Target, a bacterial YlxP-like protein: MVLGVLTVEYRLHGNDSLKGKRRIANSLKQKVRNTFNVAIAEVETEDSLTMLRLAVVSVSNSHQHLQSRLDKCLAMMEAVCPEEMVYSDIEIFAAD

Starting nanobody, numbered sequentially along the chain: EVQLVESGGRLVRTGGSLRLSCAASGRTSSIRVYGWFRQAPGKEREVVAAILVRVGLAWHADFVKGRFTISRDNAKNTVYLQMNSLKPEDTAVYYCAAAVRVGGVYQFAYWGQGTQVTVSS

Predicted starting complex, target first:
């Protein structure tokens, strides 16, 4: 059993309202949830108008399947969101 | 280096509630993830919930979603599992586990002794 965490961060160029940020964030979270069996939430940037950090968590019995799922999730997030992704990282935790 | 001690397991009736605690001590700054696992007699150990230490994001297995909630008190190095709407199928030994980076890989390296939860009909 493995648990995987994908972290990404976007810089939101020109955004000056929480409403604008929420629209961007909610659209992206919904697309990820509809495509992948994962949990996703904003983390650490809730009070920022210009930065959006998202964490994605998933579990699998297969390290290879989990790695592939998170790689595909990252690729989709880069493709569907026009904002600049300034950071990404994948961490995988084994339980055996 | 890290010790985990679970508490709070007991006998409860179907539909009841119970809160498990896991106190972490030792070199706890190295811990990246806390997890709750369970093992019923004759069954394999299964993950119930996990929480990321730095960001507080929680994950719950589908079979407990809506009923169980993992949480953490950052100041006390204590992880909780709030268990509501308990069913006989939730009867198991519940383990707290902590994941760290060991030799370039992440793994759940530290485990508690377990606390027994029994749900009667």
């Amino acid at each position: 059993m493995v648990l995987g965490v994908l972290t990404v961060e976007y810089r939101l160029h020109g955004n000056d309202s929480l409403k604008g940020k929420r629209r961007i964030a909610n659209s992206l979270k919904q697309k990820v949830r509809n495509t992948f069996n994962v949990a996703i939430a904003e983390v650490e940037t809730e009070d920022s108008l210009t930065m959006l950090r998202l964490a994605v968590v998933s579990v699998s019995n297969s390290h290879q399947h989990l790695q592939s799922r998170l790689d595909k999730c990252l690729a989709m997030m880069e493709a569907v969101c026009p904002e600049e992704m300034v950071y990404s990282d994948i961490e995988i935790f084994a339980a055996d | 280096e890290v010790q985990l001690v679970e508490s709070g397991g007991r006998l409860v009736r179907t539909g009841g509630s119970l809160r498990l605690s896991c106190a972490a001590s030792g070199r706890t700054s190295s811990i990246r993830v806390y997890g709750w696992f369970r093992q019923a007699p004759g069954k394999e150990r299964e993950v119930v919930a996990a929480i990321l230490v730095r960001v507080g994001l929680a994950w719950h297995a589908d079979f407990v979603k809506g009923r169980f909630t993992i949480s953490r008190d950052n100041a006390k190095n204590t992880v909780y599992l709030q268990m509501n709407s308990l069913k006989p199928e939730d009867t198991a030994v519940y383990y707290c586990a902590a994941a760290v980076r060991v030799g370039g890989v992440y793994q759940f390296a530290y485990w508690g002794q377990g606390t027994q939860v029994t749900v009667s009909s």

All structures and binding outcomes described here are computed predictions, and none is a laboratory measurement.

## Design 1: Arg101Ile

Problem: What does Arg101Ile, a change from charged to hydrophobic in CDR3, do to the starting nanobody?

Solution: Predicted binding is weaker, so the starting nanobody remains the current lead. Arg101 has no consistent contact with the target, and the mutant cannot be placed reliably, so the contacts do not explain the loss.

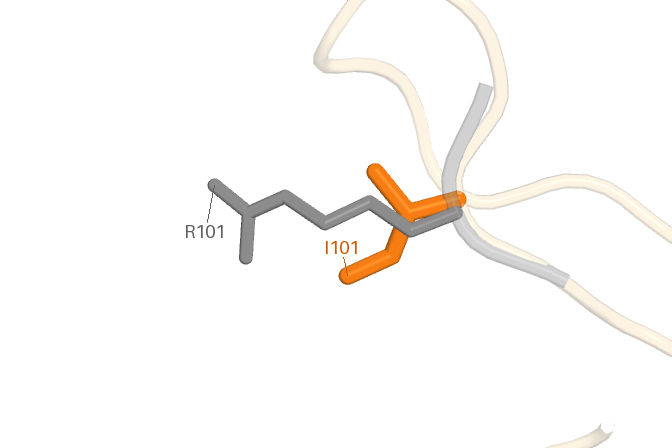
Arg101Ile, with the old side chain in gray and the new one in orange; target residues, blue in other close-ups, are too distant to be drawn. These views use one predicted model apiece and draw its polar contacts as dashes; the description keeps to bonds found in a majority of the models.

## Design 2: Tyr106Phe

Problem: How does Tyr106Phe, which removes a hydroxyl from CDR3, compare with the current lead?

Solution: It is predicted to bind worse and is dropped. Tyr106 hydrogen-bonds to the target's Glu91, rests against Glu91 and Phe93, and pairs its backbone with that of Ala94. The mutant's position is uncertain, but phenylalanine cannot form a side-chain hydrogen bond, which may account for the loss.

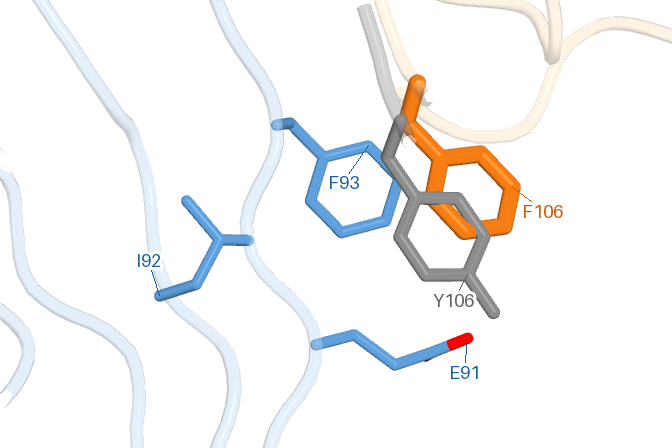
Tyr106Phe beside target residues Glu91, Ile92 and Phe93.

## Design 3: Tyr106Ile

Problem: What happens when Tyr106Ile puts a branched aliphatic side chain in CDR3?

Solution: Predicted affinity decreases, and the current lead stands. No dependable complex emerges. Isoleucine offers neither a hydrogen-bond donor for the target's Glu91 nor a flat ring for Phe93, and either absence could matter.

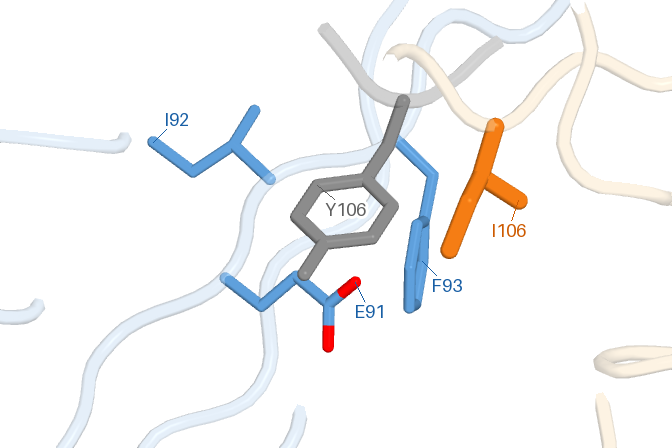
Tyr106Ile with the target's Glu91, Ile92 and Phe93.

## Design 4: Tyr106Val

Problem: How does a smaller residue fare at this CDR3 site, with Tyr106Val?

Solution: This design is a poorer predicted binder than the current lead and is set aside. Its binding mode is unresolved. Valine is short and nonpolar, so it probably cannot replace tyrosine's contacts with the target's Glu91 and Phe93.

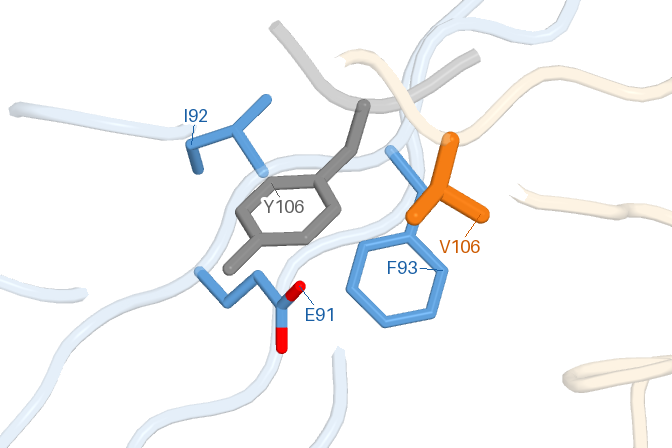
Tyr106Val near Glu91, Ile92 and Phe93 of the target.

## Design 5: Leu57Ile

Problem: What is the effect of Leu57Ile, which exchanges one isomer for another in CDR2?

Solution: The mutation is predicted to weaken binding and is not kept. The binder's Leu57 lies against Ala55 and Val57 on a target strand, whereas the mutant has no clear placement. Isoleucine is similarly hydrophobic but branches nearer the backbone, suggesting that shape matters here.

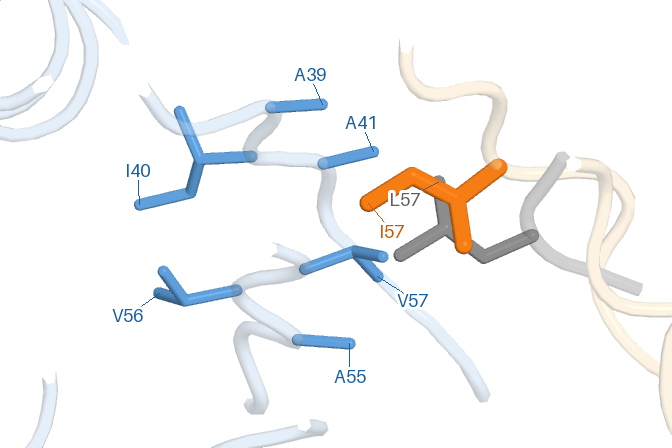
Leu57Ile among target residues Ala39, Ile40, Ala41, Ala55, Val56 and Val57.

## Design 6: Arg54Phe

Problem: What follows when Arg54Phe trades a positive charge in CDR2 for an aromatic ring?

Solution: Predicted binding is weaker, so arginine stays. Arg54 forms a salt bridge with the target's Glu44 but also sits near the target's positively charged Arg53. Phenylalanine would remove both attraction and repulsion. The mutant complex is uncertain, but the salt bridge may be worth more than the repulsion costs.

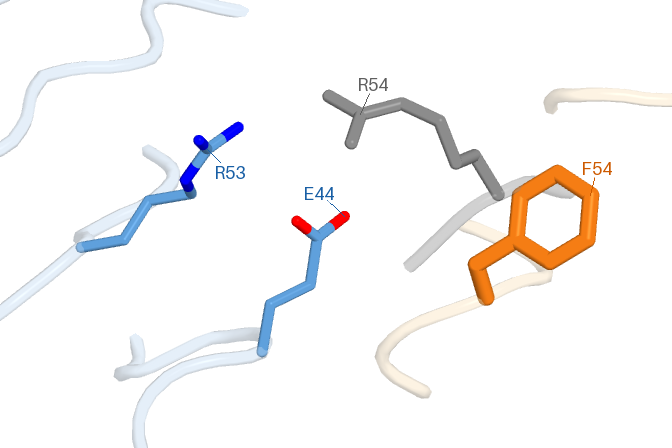
Arg54Phe with target residues Glu44 and Arg53.

## Design 7: Tyr106Leu

Problem: Where does Tyr106Leu in CDR3 rank against the current lead?

Solution: It is predicted to bind worse and is discarded. Its contacts cannot be assigned with confidence. Leucine branches at the same carbon as tyrosine, but it cannot donate a side-chain hydrogen bond to the target's Glu91, so hydrophobic bulk alone seems insufficient.

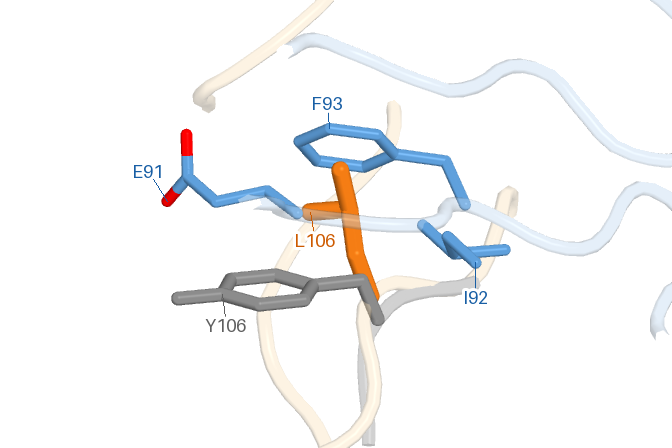
Tyr106Leu, laid onto the earlier design's pose, with target residues Glu91, Ile92 and Phe93.

## Design 8: Val33Tyr

Problem: How does the nanobody respond to Val33Tyr, which adds a polar aromatic side chain to CDR1?

Solution: Predicted affinity decreases, and valine is retained. Val33 touches the target's Phe93, while the tyrosine variant finds no well-defined position. The larger side chain may not fit the space beside that ring.

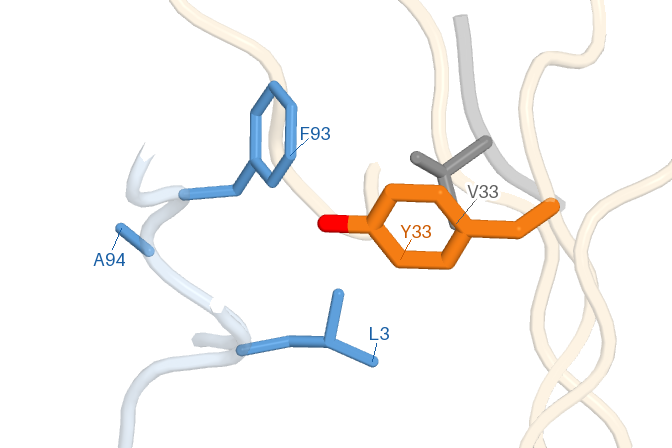
Val33Tyr beside the target's Leu3, Phe93 and Ala94.

## Design 9: Phe108Trp

Problem: What comes of enlarging a CDR3 ring with Phe108Trp?

Solution: The result is a poorer predicted binder, and the current lead is unchanged. Phe108 makes a backbone hydrogen bond with the target's Ala94 and leans on Ala95. The mutant gives no trustworthy arrangement, but a bulkier indole could disturb that backbone pairing.

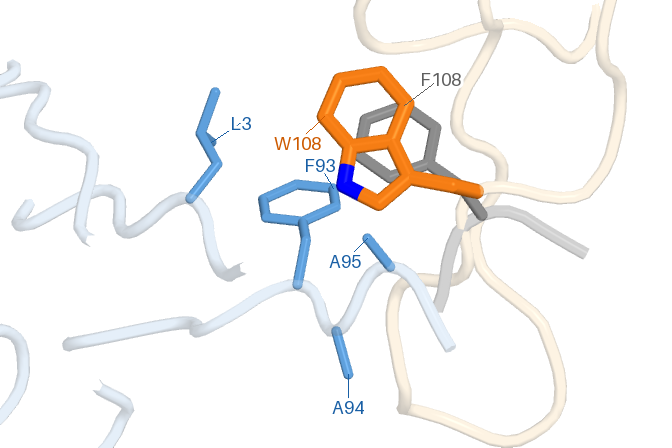
Phe108Trp with target residues Leu3, Phe93, Ala94 and Ala95.

## Design 10: Gln107Trp

Problem: What does Gln107Trp, replacing an amide with an indole in CDR3, do?

Solution: It is predicted to weaken binding and is left out. Gln107 sits against the target's Ala94, between two binder residues that hydrogen-bond to that alanine's backbone. Tryptophan's placement is unclear, though a large, rigid ring might unsettle this stretch.

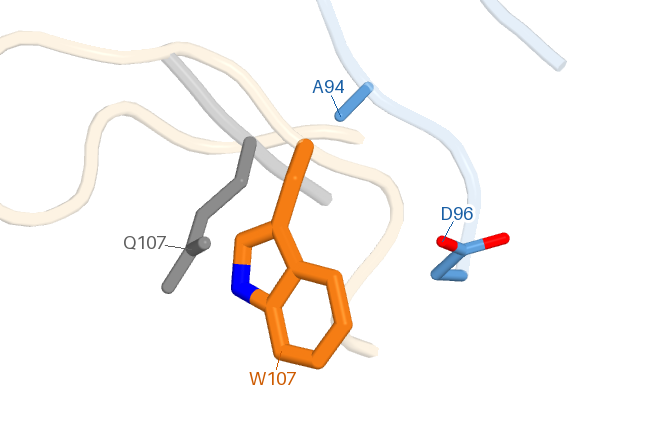
Gln107Trp near the target's Ala94 and Asp96.

## Design 11: Gln107Tyr

Problem: How does Gln107Tyr, with a single ring at this CDR3 position, perform?

Solution: The design is predicted to bind worse than the current lead, so glutamine stays. There is no reliable complex to show whether the contact with the target's Ala94 survives. Both aromatic replacements lose, which may reflect a preference for a slimmer, more flexible residue.

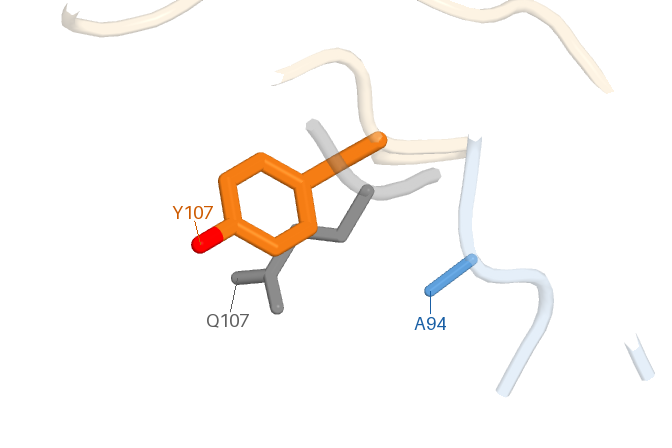
Gln107Tyr beside target residue Ala94.

## Design 12: Val33Leu

Problem: What happens when Val33Leu lengthens a CDR1 side chain by one carbon?

Solution: Predicted binding is weaker, and the mutation is dropped. Leucine could in principle preserve valine's hydrophobic contact with the target's Phe93, but the variant is not placed convincingly. Even a modest increase in size may fit poorly.

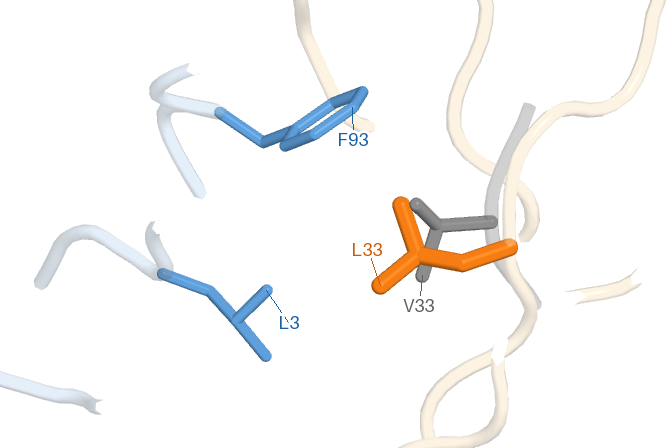
Val33Leu with Leu3 and Phe93 of the target.

## Design 13: Val33Phe

Problem: How does a nonpolar ring in CDR1, introduced by Val33Phe, compare with the current lead?

Solution: It makes a poorer predicted binder and is not adopted. Valine's contact with the target's Phe93 gives way to an unresolved interface. Tyrosine, leucine and phenylalanine are all larger than valine, so limited room is a plausible common cause.

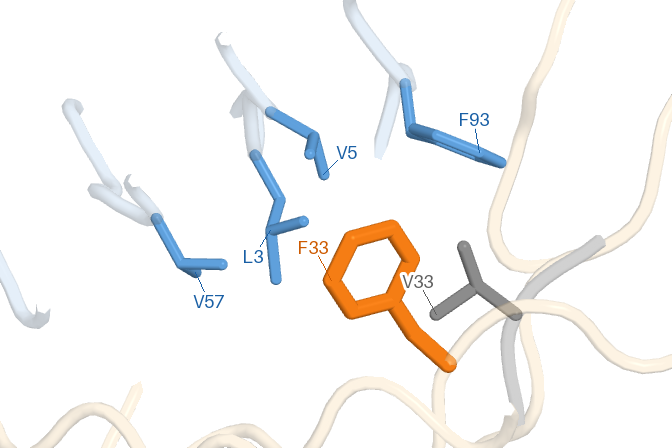
Val33Phe among target residues Leu3, Val5, Val57 and Phe93.

## Design 14: Tyr106His

Problem: What is the effect of Tyr106His, which places an imidazole in CDR3?

Solution: This design is predicted to bind better and becomes the current lead. Like tyrosine, His106 hydrogen-bonds to the target's Glu91, lies against Glu91 and Phe93, and pairs with the Ala94 backbone. It also touches Ile92. Among the replacements tried, only histidine has a side chain that can donate a hydrogen bond, which probably sets it apart. Its edge over tyrosine may come from a more compact ring.

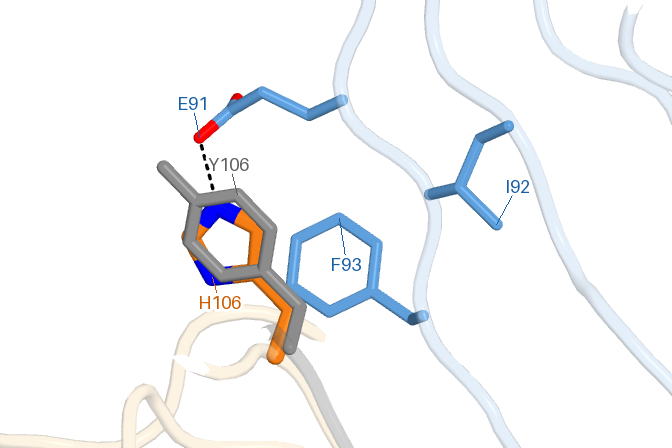
Tyr106His with target residues Glu91, Ile92 and Phe93.

## Design 15: Phe108Tyr

Problem: With His106 in place, what does adding a hydroxyl to CDR3 through Phe108Tyr do?

Solution: Predicted affinity decreases sharply, so phenylalanine stays. Phe108 contacts the target's Ala95 and bonds to the Ala94 backbone, while the mutant has no credible placement. Tyrosine and tryptophan both add size and a polar group, which this largely nonpolar site may tolerate poorly.

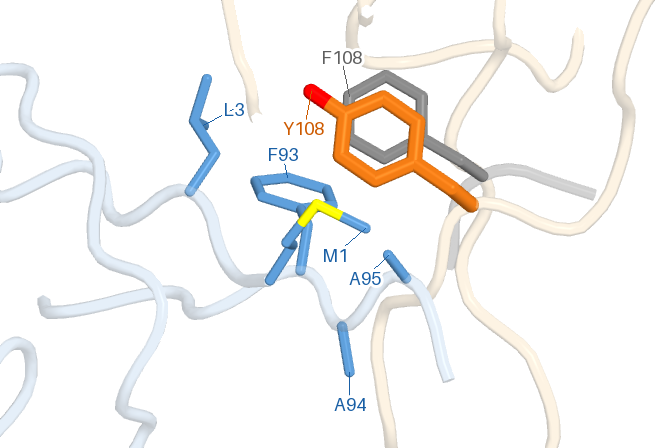
Phe108Tyr near the target's Met1, Leu3, Phe93, Ala94 and Ala95.

## Design 16: Leu57Trp

Problem: How does Leu57Trp, which brings a double ring into CDR2, affect the current lead?

Solution: The variant is predicted to bind far worse and is rejected. In the current lead, the binder's Leu57 nestles against the target's Ala39, Ile40, Ala55 and Val57. Tryptophan's contacts are undetermined. Together with the isoleucine result, this suggests that the patch suits leucine's particular size and shape.

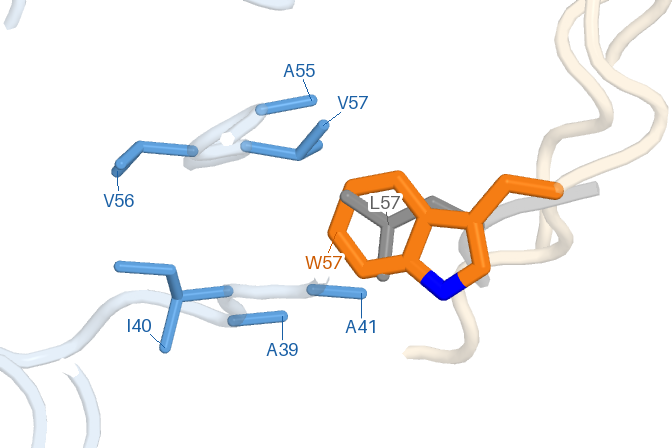
Leu57Trp with target residues Ala39, Ile40, Ala41, Ala55, Val56 and Val57.

## Design 17: Arg101Ile

Problem: What does Arg101Ile in CDR3 do when the nanobody already carries His106?

Solution: Predicted binding is far stronger, and Tyr106His+Arg101Ile becomes the current lead. Arg101 has no lasting target contact, whereas Ile101 rests on the target's Phe93, a natural partner for a hydrophobic side chain. The same mutation loses alongside Tyr106, so its value depends on context. Perhaps the smaller histidine, which also touches Phe93, lets isoleucine reach that ring.

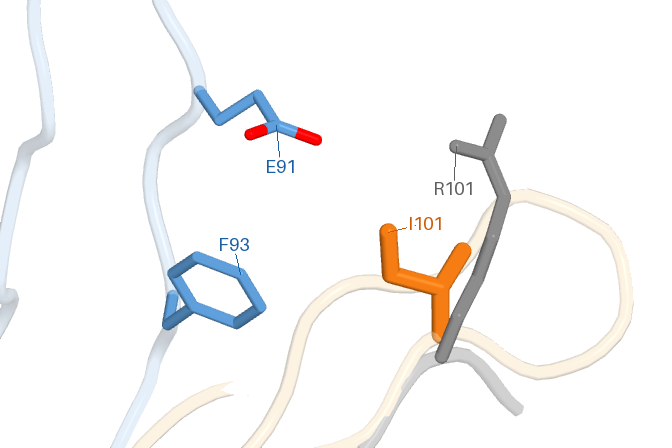
Arg101Ile beside the target's Glu91 and Phe93.

## Design 18: Val53Ala

Problem: What results from trimming a CDR2 side chain with Val53Ala?

Solution: Predicted affinity increases, and the mutation joins the current lead. Neither valine nor alanine makes a persistent target contact here, and the binder's His106 no longer touches the target's Ile92. The contacts do not explain the gain.

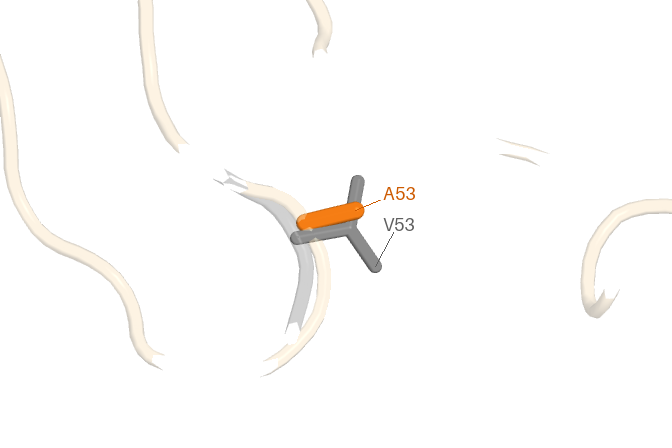
Val53Ala, with no target residue close enough to be drawn.

## The resulting nanobody

The best design overall is Val53Ala+Arg101Ile+Tyr106His. It is predicted to bind far better than the starting nanobody, and its interface is modelled with confidence.

Its sequence: EVQLVESGGRLVRTGGSLRLSCAASGRTSSIRVYGWFRQAPGKEREVVAAILARVGLAWHADFVKGRFTISRDNAKNTVYLQMNSLKPEDTAVYYCAAAVIVGGVHQFAYWGQGTQVTVSS

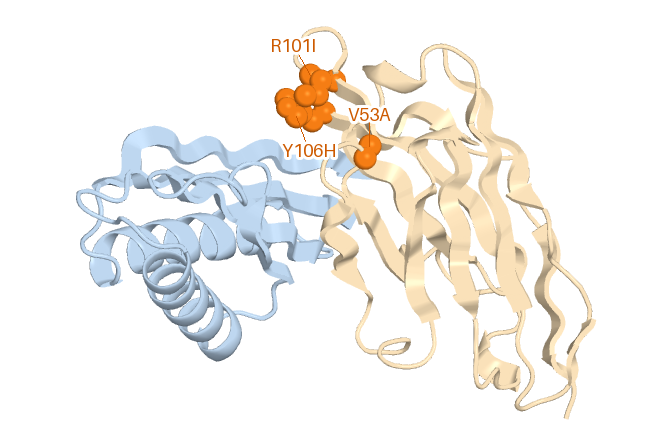
The whole final complex, with the target in pale blue, the binder in pale orange and the side chains that differ from the start as orange spheres.

## What this target wants from a binder

The predictions favor well-fitted hydrophobic side chains over the target's strands. The target's Phe93 is the hub, met by the binder's Arg32, Val33, Ala99, Ile101, His106 and Phe108. The binder's Leu52, Leu57 and Trp59 cover another patch around the target's Val57, while framework residues Phe37, Val47 and Trp111 between them reach the target's Met1 and Ala95.

Polar contacts complete the modelled interface. The binder's Arg32 and Arg54 form salt bridges with the target's Glu91 and Glu44 respectively, and the backbones of His106 and Phe108 pair with the target's Ala94.

At the binder positions varied, the predictions favor a compact, hydrogen-bonding ring at 106, isoleucine at 101 when His106 accompanies it, and a small alanine at 53. They also favor keeping Val33, Arg54, Leu57, Gln107 and Phe108. They disfavor nonpolar residues at 106, larger side chains at 33 and 108, aromatic rings at 54 and 107, and isoleucine or tryptophan at 57. Because those variants yield no reliable complex, the reasons for their losses remain inferences.